# An antibody Fv against a FeoA-like domain

The target was a ferrous iron transporter FeoA-like domain-containing protein from unclassified Candidatus Omnitrophota.

Target sequence: MVVSLADMKTGEVGVVTDIQGGSGAARKIQNIGITVGKKIKKTGAHFRRGPQTLSVDNFNVAIGFGMASKILVEVKR

Starting Fv, numbered sequentially along each chain: VH: EVHLLESGGNLVQPGGSLRLSCAASGFTFSRYAMSWVRQAPGKGLEWVSGVRPSGSITDYADAVKGRFTITRDNSKNTLYLQMNSLRAEDTAIYYCAKFLLSYGYSSFDSWGQGTLVTVSS VL: DIQMTQSPSSLSASVGDRVTITCQASQDIDDQLAWYQQKPGKAPELRIYDADNLQTGVPSRFSGSGSGTDFTFTISSLQPEDIATYYCQQYDYLSSTFGPGTKVDIK

Folding the sequences together gives this model.
Amino acid sequence: MVVSLADMKTGEVGVVTDIQGGSGAARKIQNIGITVGKKIKKTGAHFRRGPQTLSVDNFNVAIGFGMASKILVEVKR
Amino acid sequence: EVHLLESGGNLVQPGGSLRLSCAASGFTFSRYAMSWVRQAPGKGLEWVSGVRPSGSITDYADAVKGRFTITRDNSKNTLYLQMNSLRAEDTAIYYCAKFLLSYGYSSFDSWGQGTLVTVSS
Amino acid sequence: DIQMTQSPSSLSASVGDRVTITCQASQDIDDQLAWYQQKPGKAPELRIYDADNLQTGVPSRFSGSGSGTDFTFTISSLQPEDIATYYCQQYDYLSSTFGPGTKVDIK
């Protein structure tokens, strides 16, 4: 099933299927190593809102909720 | 063409309840998150609630948590807002709004005309 | 929640003038900011998303810029039909929040 990265559960693994939004946002997402076809793991989210943390190519990355909402991920559930 | 039409706004007493509806057309409703945004008379815009495409993930502004419930029926292309324990400060025009992005929250690229809720004794 | 402020609260300008409105966020919201135009008695309409992207069908006299906490909305040559209240909105934090609005009038 497809969800945004913001909606991934902690510990869940998925494959990036799409990156949405304006060209500037897409460029920023790509510059931090997130591209279509990339395997990612959700490692945490802050209790209320704000930064989402994930593992990409064994690096820890934090992105905001708004950027996370632009990244679509195929997950097994 | 995207079209959103709210209904169900009315005059109610404090402590009362209302259910708002929003009929949606012109896009694949089940692929988009939806939101309610309100505007008190002469005031600015205030985000109220949002719901993801499946209906299973919902979010609320602190001012309405525990009193308002957002739901959707993807078979009817309809968004709902159940408002309970209404207060004078809930008086506003309530807009149905569609997010620009599929599946997630973002900016709003389409809005309905709004429906007026007045809470007064 | 993220506090959004706008400046000025209102302005009056002549047709053809360059109009600039600013919006500030209490925390870094990257470029996750939109600008809406609301005419009296009407629903808001999206003009700019992701800080500097023009929505489809919006006249090129509208533009946006900024990233982080400071954002600018510009009308390069004010037209009579641009009389409205303009709102910014952040969507990098939940709950999403709007600025208080800037009323634009013609002299």

All structures and outcomes here were computed, and none was measured in an experiment.

## The loops around target Phe65

Under light N53T + light L94V, the predicted affinity moved upward from that of the starting design. In CDR-L2, Asn53 had only grazed target Gly22 and Ser23, whereas Thr53 settled against Gly22. In CDR-L3, Leu94 had rested on target Arg49 and hydrogen-bonded to it through its own backbone. Val94 gave up that bond but touched both Arg49 and target Phe65. Compact, branched side chains may fit these surfaces more closely, though the gain belonged to the pair. Both were kept, making this mutant the best design so far.

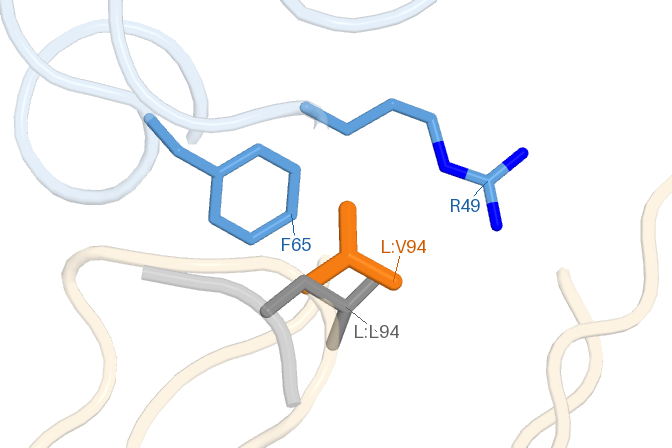
Light L94V beside target Arg49 and Phe65, with the old side chain in gray, the new one in orange and the target's residues in blue. The close-ups each come from a single predicted structure, whose polar contacts are dashed; some don't hold up in repeat predictions, and the text doesn't count them.

Looking at heavy I57F + heavy Y105L, the predicted binding verdict was strongly unfavorable relative to the best design so far. Ile57 in CDR-H2 had brushed target Asp7, and Tyr105 in CDR-H3 had lain against target Phe65. The mutant could not be placed reliably on the target, so there were no new contacts to read. Leucine may have been a poor stand-in for an aromatic ring, or phenylalanine too bulky near Asp7.

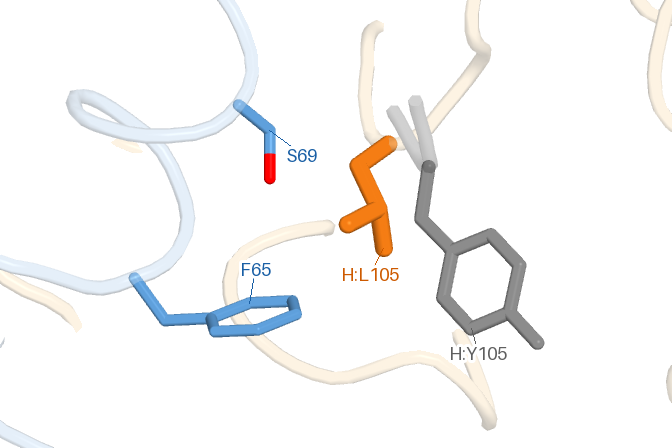
Heavy Y105L with target Phe65 and Ser69.

Here's what heavy R52H + light Y93I did: it lowered the predicted affinity sharply. Heavy Arg52 had lain along target Asp7 and formed a salt bridge with it, while the shorter, mostly uncharged histidine hardly reached it. Light Tyr93 had covered target Gly50, but isoleucine only skimmed target Phe65. Next door, light Asp92 lost its hydrogen bond to the backbone of target Gly66. The cost may have come from either chain or both.

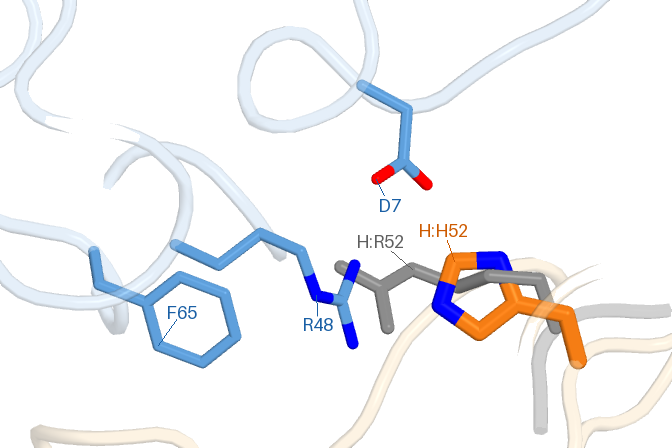
Heavy R52H with target Asp7, Arg48 and Phe65.

Under heavy Y105W + light D92G, the modelled affinity fell a long way. Tryptophan still met target Phe65, as tyrosine had. Light Asp92 had hydrogen-bonded to the backbone of target Phe65 and Gly66, and glycine kept only a main-chain bond to Gly66. Farther off, heavy Leu101 left target Ser69, and light Asp30 lost its salt bridge to target Lys28. A larger ring or a more flexible loop may have shifted how the whole Fv sat.

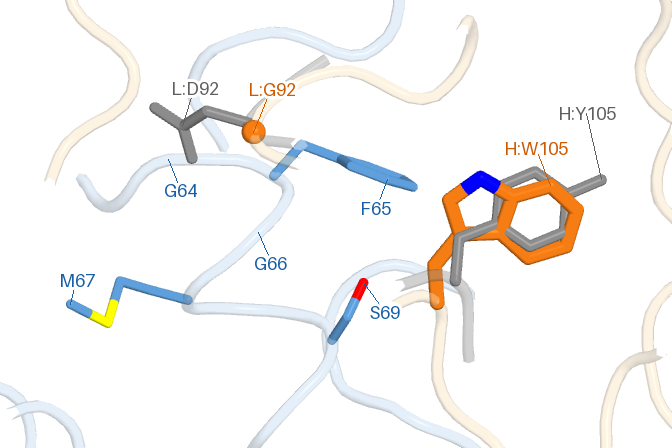
Light D92G and heavy Y105W along target residues Gly64 to Met67 and Ser69.

## CDR-H3 and target Gln20

Looking at heavy L101A + heavy S102T, the computed verdict was heavily against the mutant. Leu101 had bridged target Gln20, in a loop, and target Ser69 and Lys70, in a helix. Ser102 had hydrogen-bonded to Gln20, partly through its own backbone. No dependable model of the complex emerged. Alanine probably left too little side chain to span those residues, although branching at position 102 could also have disturbed the loop.

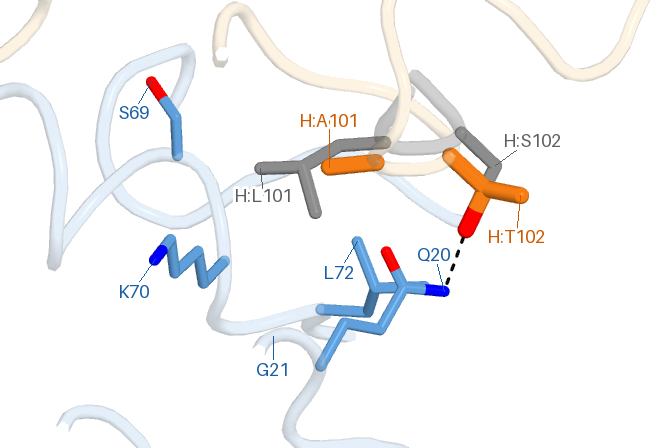
Heavy L101A and heavy S102T near target Gln20, Ser69 and Lys70.

Here's what heavy D59Q + heavy L101Y did: it cut the predicted affinity steeply. Asp59 in CDR-H2 had formed a salt bridge with target Arg49, and neutral glutamine merely grazed target Arg48. Tyr101 kept contact with target Gln20 and Lys70 but traded Ser69 for Gly21. A flat ring may suit that spot less well than leucine, but the lost charge pair was an equally plausible cause.

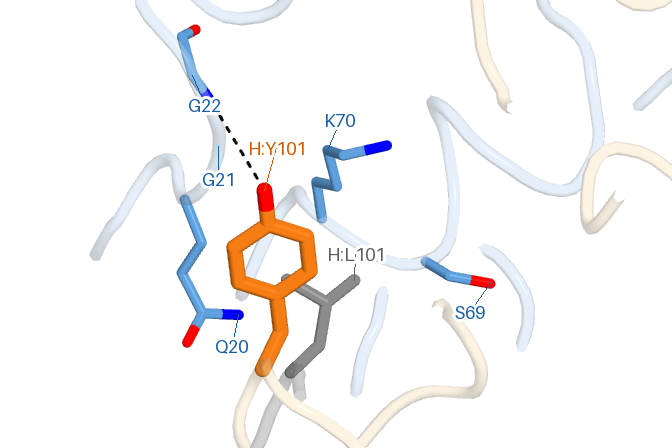
Heavy L101Y with target Gln20, Gly21, Ser69 and Lys70.

Under heavy S102Y + light D92N, the predicted affinity hardly moved. Tyr102 preserved the backbone hydrogen bond to target Gln20 and replaced serine's other bond with side-chain packing. Light Asn92 still bonded to the backbone of target Gly66, though no longer to Phe65. Position 102 seemed able to take a much larger residue, perhaps because a main-chain bond does not need a particular side chain. With nothing gained, the best design so far stayed unchanged.

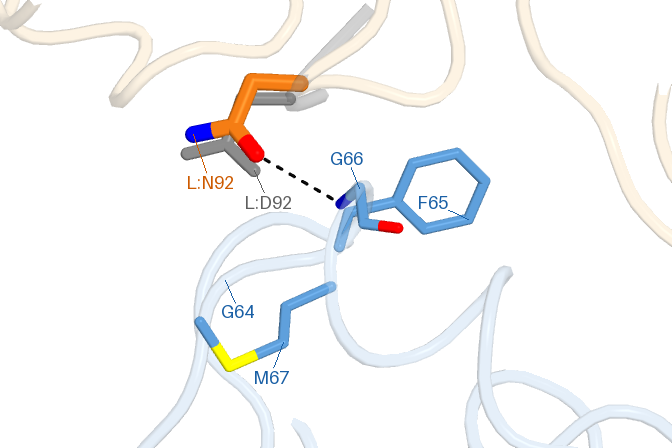
Light D92N beside target Gly64, Phe65, Gly66 and Met67.

## Target Asp7 and the glycine-rich loop

Looking at heavy R52G + light D92N, the predicted binding verdict was unfavorable. Glycine removed the salt bridge to target Asp7, and this time light Asn92 only brushed target Phe65 and Gly66. CDR-H3 picked up contacts: heavy Tyr105 touched and hydrogen-bonded to Asp7, and the backbone of heavy Tyr103 bonded to target Ser4. Since D92N had just appeared in a neutral mutant, the missing arginine was the likelier cause.

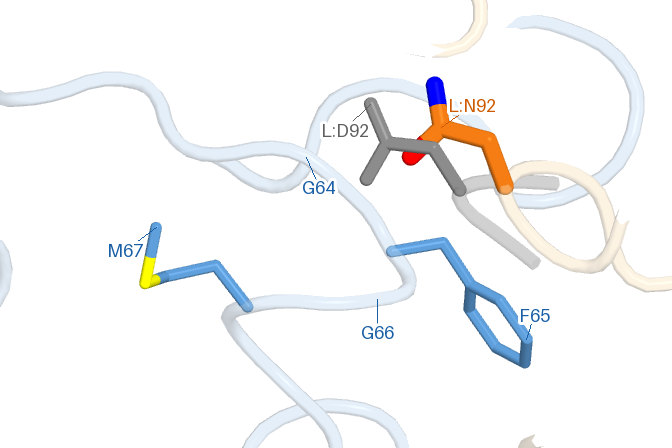
Light D92N next to the target stretch from Gly64 to Met67.

Here's what heavy R52G + heavy P53I did: it lowered the expected affinity. The arginine's hold on target Asp7 disappeared again. Pro53 had made no lasting contact, and isoleucine there only just reached target Val2. Heavy Tyr105 once more engaged Asp7, and its backbone bonded to target Ser69. A neutral tyrosine was apparently an incomplete replacement for a charged partner, though removing proline may also have loosened CDR-H2.

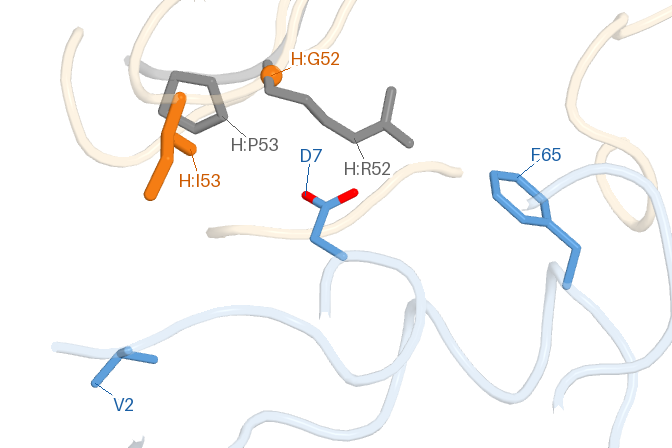
Heavy R52G and heavy P53I with target Val2, Asp7 and Phe65.

Under heavy L101S + light D50Y, the predicted affinity dropped drastically. Light Asp50 in CDR-L2 had hydrogen-bonded to the backbone of target Gly22 and formed a salt bridge with target Lys70, the same lysine that heavy Leu101 leaned on. The mutant's position on the target was too uncertain to interpret. Lysine offers a nonpolar stem and a charged tip, and these substitutions plausibly took away a partner for each.

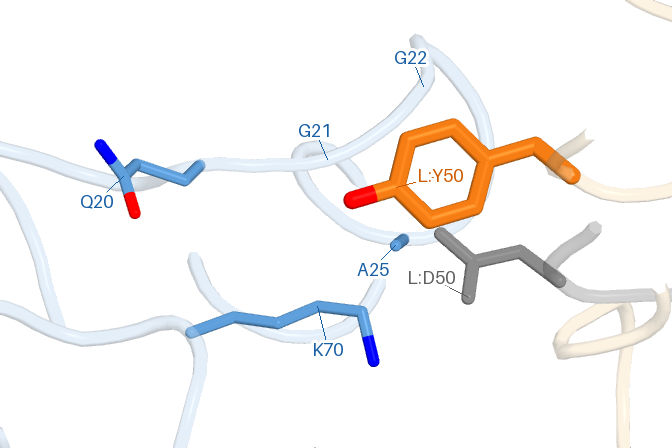
Light D50Y with target Gly22, Ala25 and Lys70.

Looking at heavy Y103S + light Y93F, the modelled verdict was unfavorable. Heavy Tyr103 had covered Val2 and Leu72, nonpolar residues on the target's strands, while serine made only glancing contact with target Ser4, Asp7 and Leu72. Light Phe93 stayed on target Gly50 and added Arg49. That pointed toward the uncovered nonpolar patch as the main cost, without ruling out a role for the hydroxyl lost at light 93.

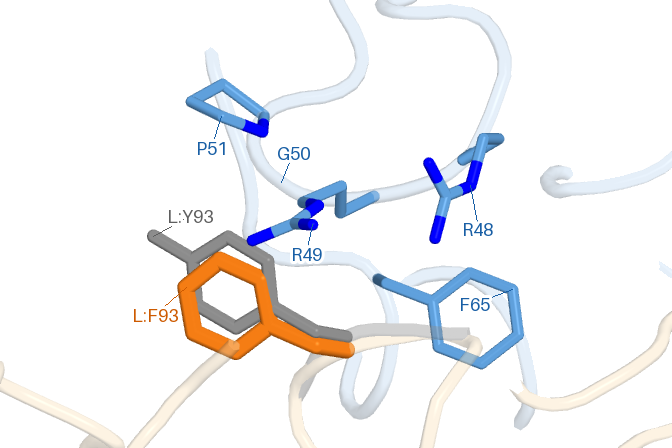
Light Y93F with target Arg49, Gly50 and neighboring residues.

Here's what heavy R52G + light T53Y did: it reduced the predicted affinity. Light Tyr53 rested on target Gly22 just as threonine had, reaching nothing new. Without the arginine's salt bridge, heavy Tyr105 again took up target Asp7, and the backbone of heavy Tyr103 bonded to target Ser4. R52G had now fared worse with three different partners, which suggested that the arginine mattered, although it was never changed alone.

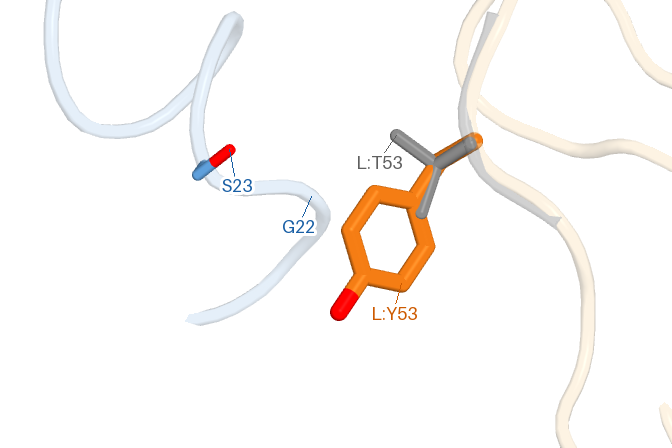
Light T53Y beside target Gly22 and Ser23.

Under heavy R52K + heavy Y105N, the computed affinity moved far downward, and no trustworthy bound arrangement was found. Lysine retained the positive charge that had faced target Asp7, but lacked arginine's flat, forked end. Asparagine removed the ring that had met target Phe65. Keeping the charge was therefore not enough in this pairing, and either substitution could have been responsible.

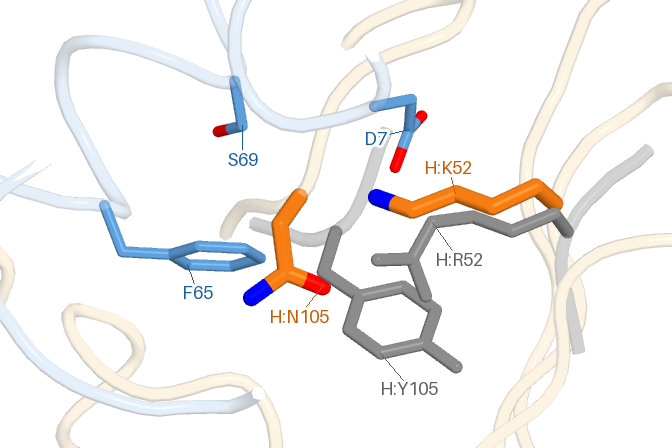
Heavy Y105N and heavy R52K with target Asp7, Phe65 and Ser69.

## CDR-H3 and the target's strands

Looking at heavy F99D + heavy S102E, the predicted binding verdict was favorable. Position 99 had no persistent contact with the target as either residue. Glu102 kept the backbone hydrogen bond to target Gln20 and lost serine's other one. Elsewhere, the backbone of heavy Tyr105 gained a bond to target Ser69, and light Asp50 came against target Ala25. The substituted residues' own contacts did not explain the improvement, which may have reflected a reseated CDR-H3. Both substitutions were carried forward into the new best design so far.

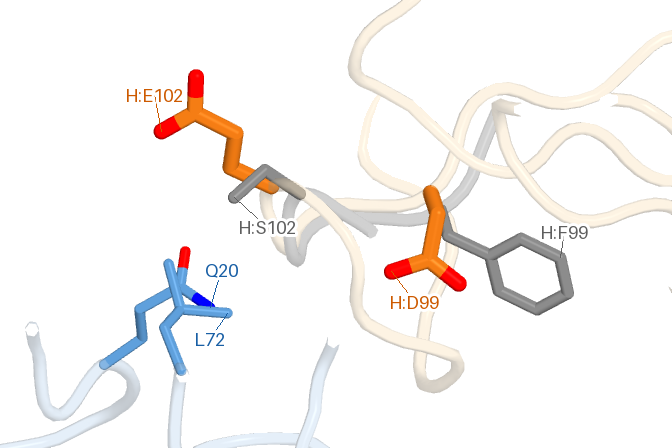
Heavy S102E and heavy F99D with target Gln20 and Leu72.

Here's what heavy Y103E + light Y91L did to that updated design: it lowered the predicted affinity severely. Heavy Tyr103 had lain across target Val2 and Leu72, while light Tyr91 in CDR-L3 had lightly touched target Phe65, Gly66 and Lys70. The mutant yielded no convincing complex. A carboxylate would be a poor match for the nonpolar patch, in keeping with the earlier serine result, but light Tyr91 may also have supported the surrounding loops.

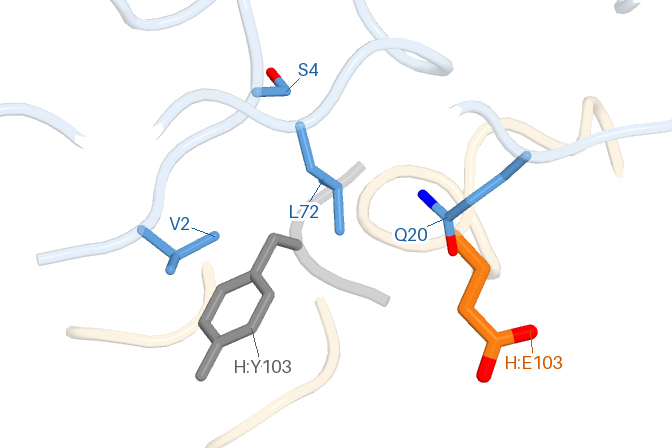
Heavy Y103E, laid onto the earlier design's pose, with target Val2, Ser4, Gln20 and Leu72.

## The complex as a whole

The best design overall combined light N53T + light L94V with heavy F99D + heavy S102E. Its interface was modelled with confidence, and its predicted binding was far better than that of the starting Fv.

Final sequence: VH: EVHLLESGGNLVQPGGSLRLSCAASGFTFSRYAMSWVRQAPGKGLEWVSGVRPSGSITDYADAVKGRFTITRDNSKNTLYLQMNSLRAEDTAIYYCAKDLLEYGYSSFDSWGQGTLVTVSS VL: DIQMTQSPSSLSASVGDRVTITCQASQDIDDQLAWYQQKPGKAPELRIYDADTLQTGVPSRFSGSGSGTDFTFTISSLQPEDIATYYCQQYDYVSSTFGPGTKVDIK

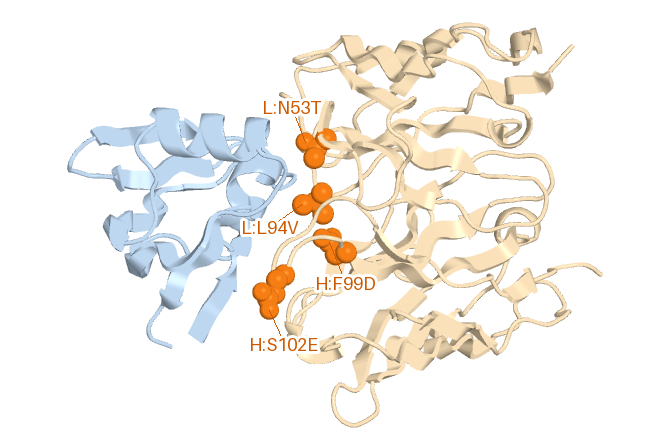
The whole final complex, with the target in pale blue, the binder in pale orange and the side chains that differ from the start as orange spheres.

## What this target wants

Because substitutions came in pairs, the preferences at single positions remained inferences. The predictions favored a nonpolar core supplied by CDR-H3: leucine at heavy 101 between target Gln20, Ser69 and Lys70, tyrosine at heavy 103 over target Val2 and Leu72, and tyrosine at heavy 105 against target Phe65.

Around that core, they favored complementary charges: heavy Arg52 for target Asp7, light Asp50 for target Lys70, and light Asp30 and Asp31 for target Lys28. Light 92 did best with a polar side chain able to bond to the backbone of target Gly66, and light 93 with a ring over target Gly50. Compact threonine at light 53 and valine at light 94 were favored together, as were acidic residues at heavy 99 and 102. Heavy 102 accepted serine, tyrosine or glutamate, each keeping the backbone bond to target Gln20.

The predictions argued against replacing heavy Arg52, shrinking or enlarging heavy Leu101, putting small polar or charged residues at heavy 103, or exchanging heavy Tyr105, even for tryptophan. They also disfavored mutants that gave up the acidic side chain at light 50 or heavy 59.